A binder for this site on FliS, a flagellar protein from Planctomycetota, had to cover a chemically mixed surface, where leucines, methionines and aromatic rings lay among charged side chains and polar loops. Covering greasy groups usually pays, whereas taking a polar group out of water has a cost unless it finds a new partner. The structures and binding changes described here all came from computation, and none was measured.

The target sequence was: MNQTGQNPYLRTKILTASPHELRLLLFDGAIRFCNQAKKAIDEKDFDTSYHSIMKAEKIILELSSSLNHDVNPDVTEKMVALYNYMYRRLIDANMSRDLETIDEVIKLLQYERETWQMLVNKVQSGAKPAAAPKQAMGGYGQMTSAQQTAISSYSHSA

The starting design, an 85-residue minibinder with three helices, was: SDKGGIAERIRRETDKAISTMGNIFSLIRILVKELGDKEAAAELIPEFRAFLDKHEDILKARLGAELIEEFRRRIDELEALANRL

Modelled complex:
């Protein structure tokens, strides 16, 4: 088992997850890395802060690249712009070490997380077909790079 | 019968509709509650309602009518907030 196998409960949950549960995981991971970066800045551990912000940035790029452009392309363009804004704010925070800029990104991610939590709760209770084996899992039983990054936000997965 | 291929396609399209619903709603929440962008919110709110109407059957089948009605109530609340901006 690789680095993600140190939490077998979490790995199993991810491997059986719906697409919406996987997206929720990404929001949670990005928020955790943002909080880790804030703590590292407070402690003047700028190396840890830099790498934590970079991991949050990687997750935001995955959130953006996983958007579906077929159903409502005009809205999807606005969502891409939102993720680009978050990405640029994190770049600024990495240069300025500004905690308020990181807090702004956390707030935006939390609004999305809350919406996805509502959807995930209902999908699980109302339907049972899609503990689905997914292409998002890579088809080889592997997590995507962004999913692995999100898992590493739980300190026991290091 | 090609039921397996059709069922898979329907599942994918339903998942896309759910994701789009979540994206539009969360974007409106951010515009109203964080950004204070009344104009952008006013543009998207009717679009969200139209999206729910267009995809009503598949959304209700997967998410249930109660959750869809909750999202309609929440969009009404967001519209009221936006009008006060």
């Amino acid at each position: 088992m690789n680095q993600t196998g140190q939490n077998p409960y979490l790995r199993t949950k991810i491997l059986t997850a719906s697409p919406h549960e996987l997206r929720l995981l990404l929001f949670d991971g990005a928020i955790r890395f943002c909080n880790q970066a804030k703590k590292a800045i407070d402690e003047k551990d700028f190396d840890t802060s830099y790498h934590s912000i970079m991991k949050a940035e990687k997750i935001i790029l995955e959130l953006s690249s996983s958007l579906n452009h077929d159903v409502n392309p005009d809205v999807t363009e606005k969502m891409v712009a939102l993720y680009n804004y978050m990405y640029r704010r994190l770049i600024d925070a990495n240069m300025s070490r500004d905690l308020e800029t990181i807090d702004e990104v956390i707030k935006l991610l939390q609004y999305e997380r809350e919406t996805w939590q509502m959807l995930v709760n209902k999908v699980q209770s109302g339907a049972k077909p899609a503990a689905a084996p997914k292409q998002a899992m890579g088809g080889y039983g592997q997590m995507t790079s962004a999913q692995q990054t999100a898992i590493s936000s739980y300190s026991h997965s290091a | 019968s090609d039921k397996g291929g059709i069922a898979e396609r329907i599942r994918r399209e339903t998942d896309k509709a759910i994701s789009t619903m979540g994206n539009i709603f969360s974007l409106i929440r951010i515009l109203v509650k964080e950004l204070g962008d009344k104009e952008a919110a006013a543009e998207l709110i009717p679009e969200f309602r139209a999206f729910l109407d267009k995809h009503e059957d598949i959304l209700k089948a997967r998410l249930g009518a109660e959750l869809i009605e909750e999202f309609r109530r929440r969009i009404d609340e967001l519209e009221a907030l936006a009008n006060r901006l």

The binder's first helix supplied most of the contacts. Each step made one or more substitutions in the parent sequence, meaning the best design up to that point.

The first step paired I18V with I24Q, both in the first helix. I18 had rested against target H20 and L119, and I24 against target V75. Together they were predicted to improve binding. The new side chains kept the same neighbors, while binder S19 and S26 gained hydrogen bonds to target H20 and T115. The helix may have settled more closely, though neither substitution could be credited alone. Both entered the parent sequence.

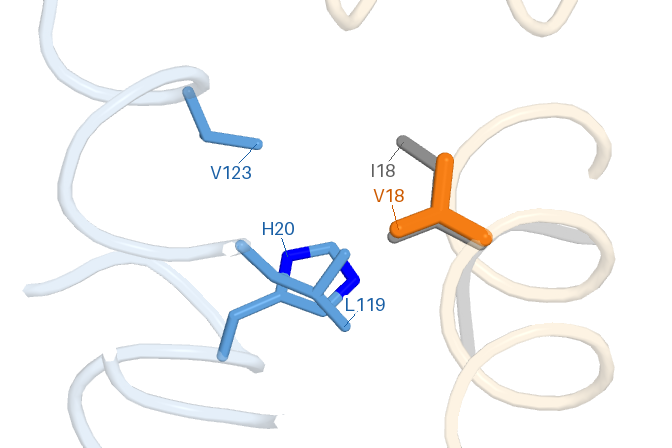
I18V beside target H20, L119 and V123, with the old side chain in gray, the new one in orange and target residues in blue. Dashes in these pictures mark polar contacts in a single prediction; a bond that most other predictions lack is treated as absent in the text.

F25L replaced a first-helix aromatic ring that lay against target T115. Computed binding went down. The leucine only grazed T115, suggesting that the reach and broad face of phenylalanine were needed to cover it. F25 stayed.

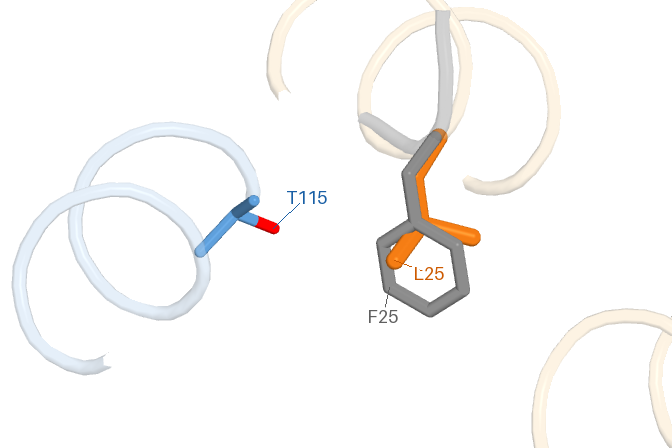
F25L and target T115.

S19T added a methyl group to a serine that hydrogen-bonded to target H20 and sat against target W116. This was predicted to diminish binding sharply. Threonine still met W116 but lost the bond to H20. Farther along the helix, binder S26 lost its hydrogen bond to target T115, and R29 its bond to the backbone of target Y111. Such distant losses suggested that the extra bulk had nudged the whole helix, and serine was retained.

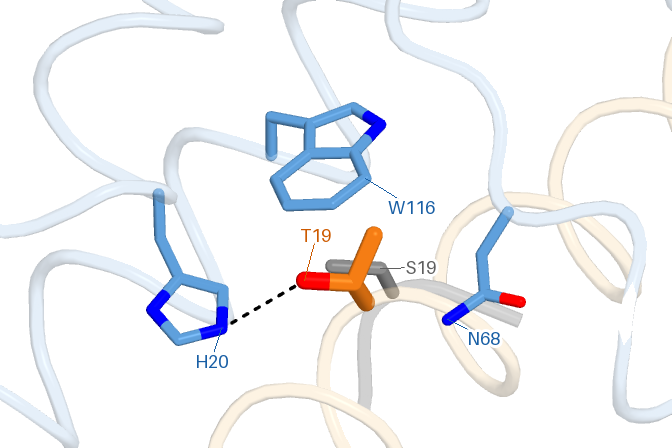
S19T among target H20, N68 and W116.

R11M came earlier in the same helix, where arginine only brushed target P129. Computed binding was essentially unchanged. Methionine found no lasting partner, so a hydrophobic group at this edge apparently had little to cover. The parent sequence kept R11.

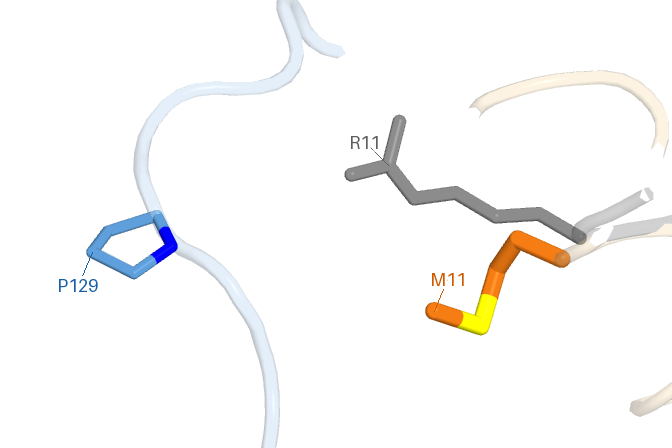
R11M near target P129.

At the other end of that helix, L35F enlarged a leucine that had no consistent contact with the target. The substitution was computed to be favorable. Phenylalanine reached target Y85, and binder I30 and L67 picked up contacts with target L82 and M118. The larger ring probably extended the hydrophobic interface to a patch that leucine could not reach. F35 was carried forward.

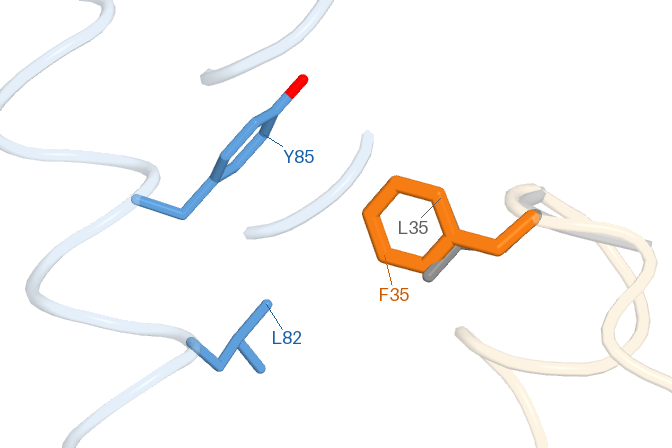
L35F with target L82 and Y85.

R29Q changed a well-connected arginine in the first helix. It lay against target Y111, hydrogen-bonded to that residue's backbone and formed a salt bridge with target E114. The substitution was predicted to boost binding, and it joined the parent sequence. Glutamine kept only the packing against Y111, and binder S26 lost its hydrogen bond to target T115, so the contacts did not explain the gain. Possibly the cost of immobilizing and partly dehydrating a long, charged side chain had outweighed its bonds.

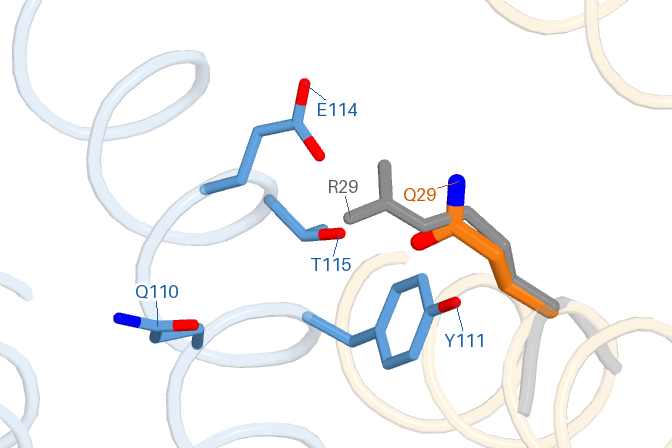
R29Q beside target Q110, Y111, E114 and T115.

One turn along, K33E reversed the charge of a lysine that leaned on target Y111. It was expected to hurt binding severely, and no reliable bound arrangement emerged. A carboxylate is a poor partner for the face of an aromatic ring, and the target's acidic E112 and E114 may have added repulsion, but without a dependable structure this remained conjecture. The substitution was dropped.

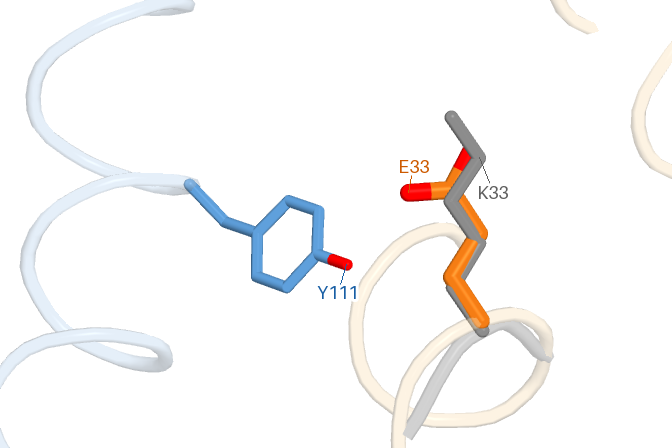
K33E near target Y111, with the variant laid onto the earlier design's pose.

E77A removed a charge from the third helix, at a position with no regular target partner. It made no appreciable difference to predicted binding. Alanine also stayed clear of the target, as would be expected outside the interface, and E77 remained.

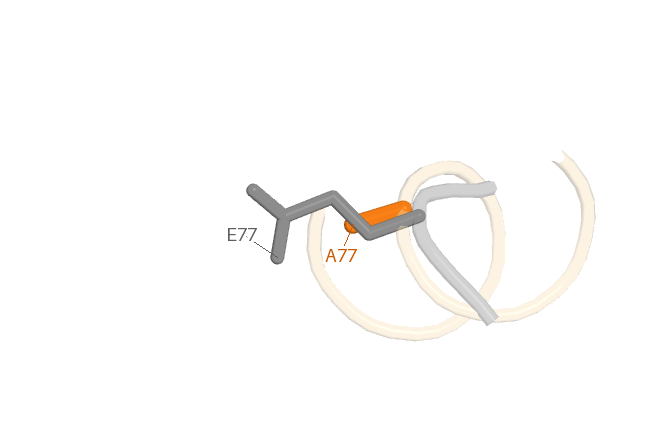
E77A, with no target residue close enough to be drawn.

K33N returned to the lysine on target Y111, this time with a short, neutral amide. It was predicted to impair binding, although less than glutamate had. Asparagine still touched the tyrosine. The two results suggested that lysine's long carbon chain and positive charge suited this spot, with a neutral residue doing worse and an acidic one worse still. Lysine was kept.

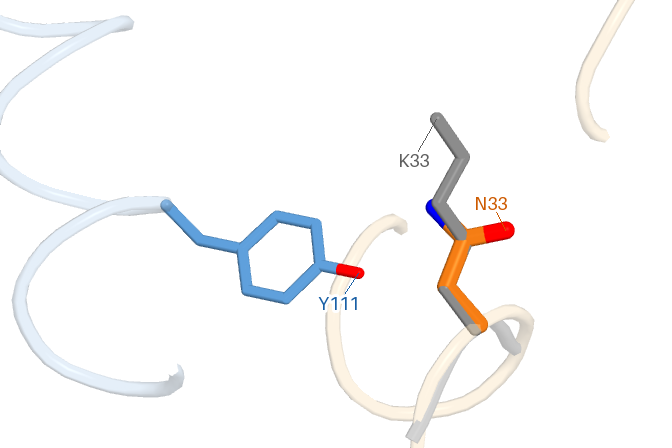
K33N against target Y111.

The next step combined G22A, I30R and R62Q. In the first helix, G22 lay just within reach of target T115, W116 and L119, and I30 nestled against target L82, L108 and Y111. R62, in the second helix, touched target V123. Computed binding fell steeply, and the complex could not be modelled with confidence. Putting arginine into a hydrophobic patch was a plausible cause, as was crowding at the glycine, but the effects could not be separated. None was adopted.

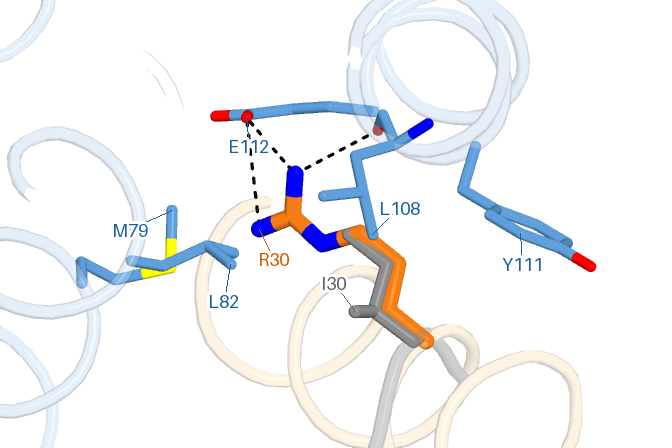
I30R among target M79, L82, L108, Y111 and E112.

S19L and L27M were made together in the first helix. S19 had its hydrogen bond to target H20 and its contact with W116, while L27 lay on target K78 and M79. The pair was computed to be strongly unfavorable and was discarded. Leucine touched target P19, H20 and W116 without the hydrogen bond, methionine added target L82, and binder K16 lost touch with target V71. Reaching more residues evidently did not ensure a better fit. Crowding at position 19 would agree with the threonine result, although methionine may have contributed.

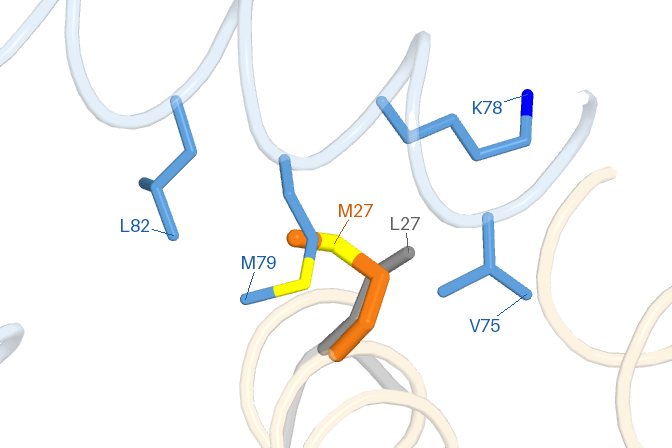
L27M with target V75, K78, M79 and L82.

Q29V put a small, branched hydrocarbon in place of the glutamine resting on target Y111. Predicted binding held roughly level. Valine kept that contact, and binder S26 and F35 gained contacts with target T115 and L108. The position seemed to accept a modest uncharged side chain, whether polar or not. Glutamine remained in the parent sequence.

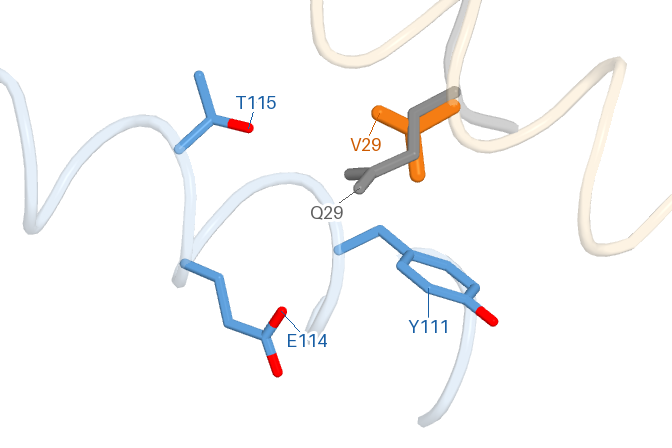
Q29V beside target Y111, E114 and T115.

G22Q and Q29W then enlarged both the glycine facing target T115, W116 and L119 and the glutamine on target Y111. The combination was predicted to impair binding greatly, and it yielded no trustworthy complex. Both variants that replaced G22 had now behaved this way, hinting that the helix passed too close to the target to fit a side chain there. Each carried other substitutions, however, and here tryptophan could have been responsible. The parent sequence stood.

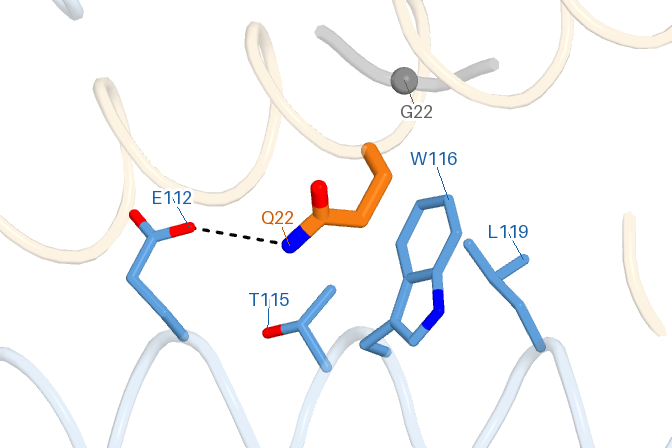
G22Q facing target E112, T115, W116 and L119.

E47R and E66A altered glutamates in the second and third helices, which made only glancing contact with target V75 and K122, respectively. Computed binding went down, so neither was kept. R47 formed a salt bridge with target D74, but binder E43 also came close to that like charge. A66 had no lasting contact, and binder R11 lost a contact with target A130. The new ion pair was perhaps offset by repulsion and by the loss of an acid near K122.

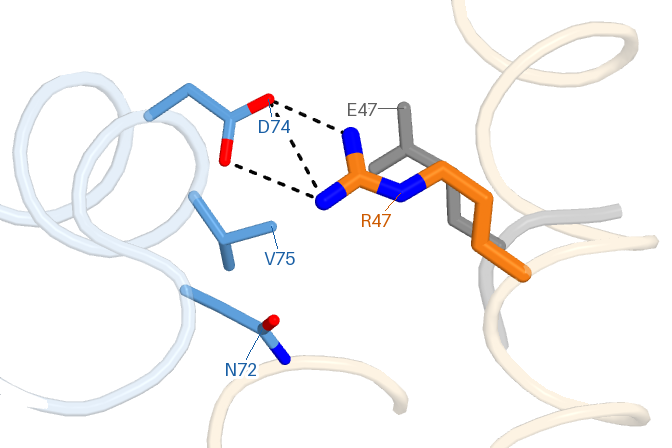
E47R near target N72, D74 and V75.

N23V, F35W and E47Q came in one step. N23 had sat against target M79, F35 against target L82 and Y85, and E47 at the fringe of target V75. This set was expected to help binding, and all three were carried forward. Valine stayed on M79, tryptophan touched L82 but not Y85, and glutamine made no consistent contact. Binder D15 gained a hydrogen bond to target H20 as S19 lost its own, while T20 and the K16 backbone bonded to target N68. Binder K16 and I30 lost contact with target V71 and L82. Valine may have suited the greasy methionine better than an amide did, and neutralizing E47 may have eased repulsion from target D74, but no substitution was tested alone.

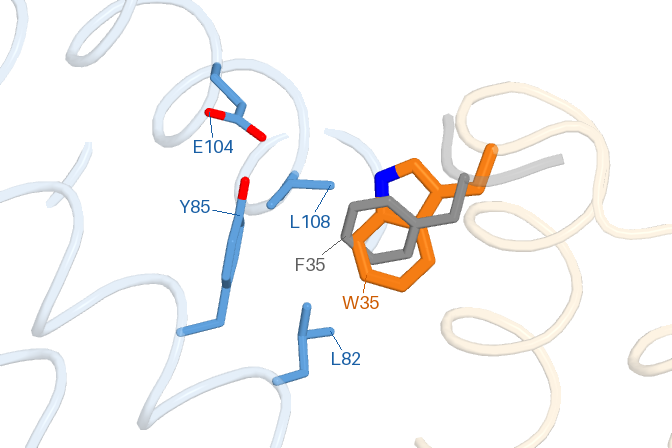
F35W with target L82, Y85, E104 and L108.

L27N introduced a polar side chain in the first helix, where leucine lay against target K78. Computed binding dropped sharply. Asparagine touched target M79 instead, and the hydrogen bonds from binder K16 and T20 to target N68 disappeared, although some packing was gained elsewhere. Leucine probably matched the hydrocarbon stem of K78, whereas the amide lost water without finding a bonding partner. L27 was retained.

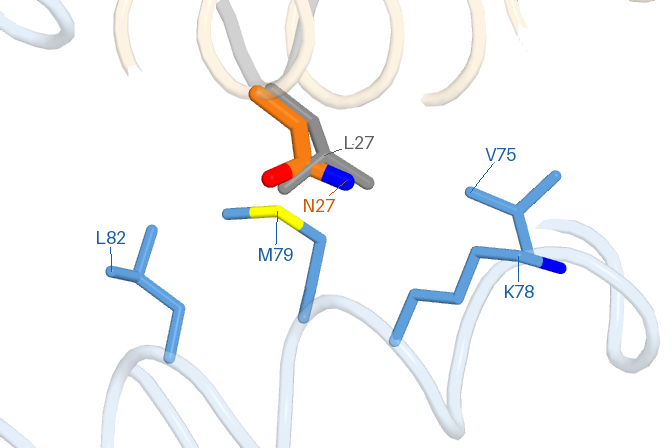
L27N among target V75, K78, M79 and L82.

K16N shortened a first-helix lysine that formed a salt bridge with target D70, lay against target N68 and hydrogen-bonded to it through the backbone. The substitution was computed to be unfavorable. Asparagine scarcely reached N68, and the salt bridge was gone. Binder D15 and T20 lost their bonds to target H20 and N68, though S19 regained its bond to H20. Lysine's length and charge likely anchored the helix to this loop, and it stayed.

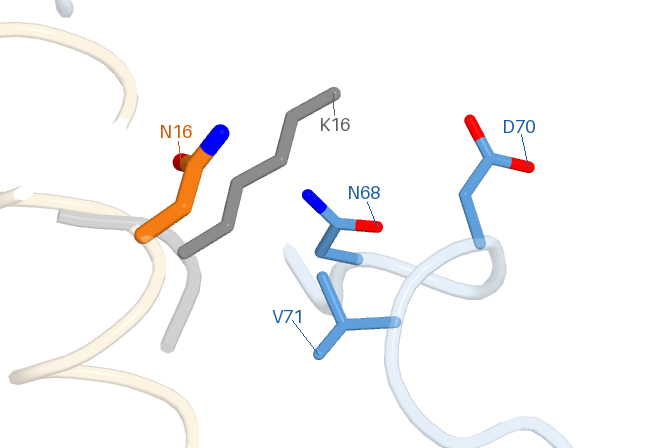
K16N beside target N68, D70 and V71.

E34I placed a hydrophobic residue late in the first helix. The glutamate had lain against target K107 and Y111, with a salt bridge to the lysine and a hydrogen bond to the tyrosine. The substitution was predicted to diminish binding markedly and was not adopted. Isoleucine touched both residues and target L108 as well, but could form neither polar bond, and the binder's K16 backbone bond to target N68 was also lost. The added packing apparently could not replace a carboxylate that satisfied both partners.

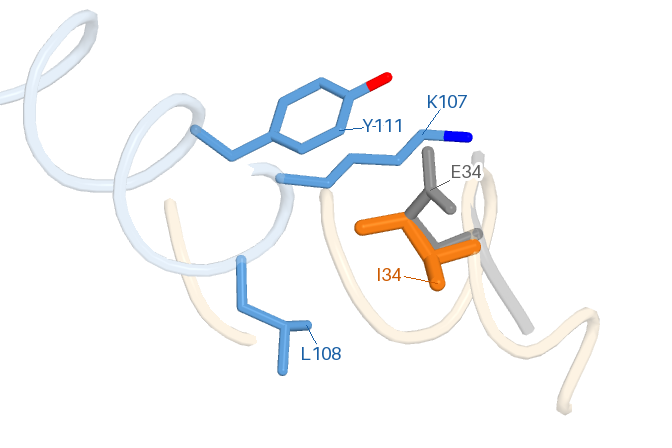
E34I with target K107, L108 and Y111.

The best design overall was the one produced by the N23V, F35W and E47Q step. It differed from the start by I18V, N23V, I24Q, R29Q, L35W and E47Q, and it was predicted to bind far better, with a confidently modelled interface.

Its sequence was: SDKGGIAERIRRETDKAVSTMGVQFSLIQILVKEWGDKEAAAELIPQFRAFLDKHEDILKARLGAELIEEFRRRIDELEALANRL

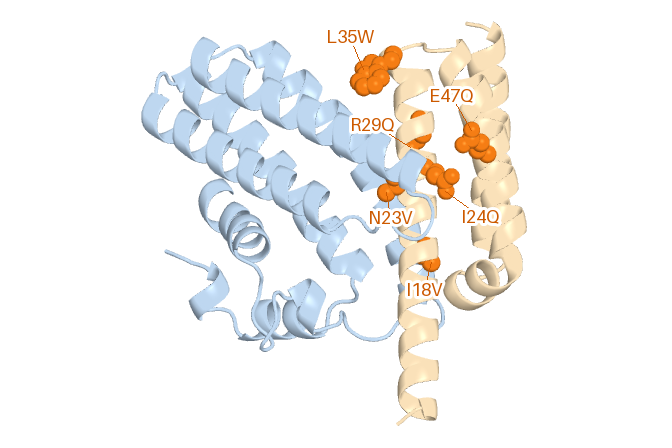
The whole final complex, with the target in pale blue, the binder in pale orange and side chains that differ from the start as orange spheres.

The predictions favored a binder whose first helix carried the interface, with hydrophobic side chains along the middle and charged ones toward the ends. That meant an aromatic ring at binder position 25 over target T115, leucine at 27 against target K78, and an aromatic residue at 35 reaching the target's L82 and Y85 patch. Binder V23 on target M79 and I30 on target L108 and Y111 fit this pattern, though neither was tested alone. L67 and F71 of the third helix covered target M118 and L119 but were never varied. The favored charges were binder K16 for target D70, K33 beside target Y111, and E34 for target K107 and Y111. Position 29 did best with a modest neutral residue, and the substitutions at 11 and 77 mattered little.

The predictions argued against enlarging the binder's S19, putting a short polar residue at 27, placing an acid at 33, or trading the polar bonds of K16 and E34 for other side chains. More tentatively, they favored leaving G22 without a side chain and keeping charge out of position 30.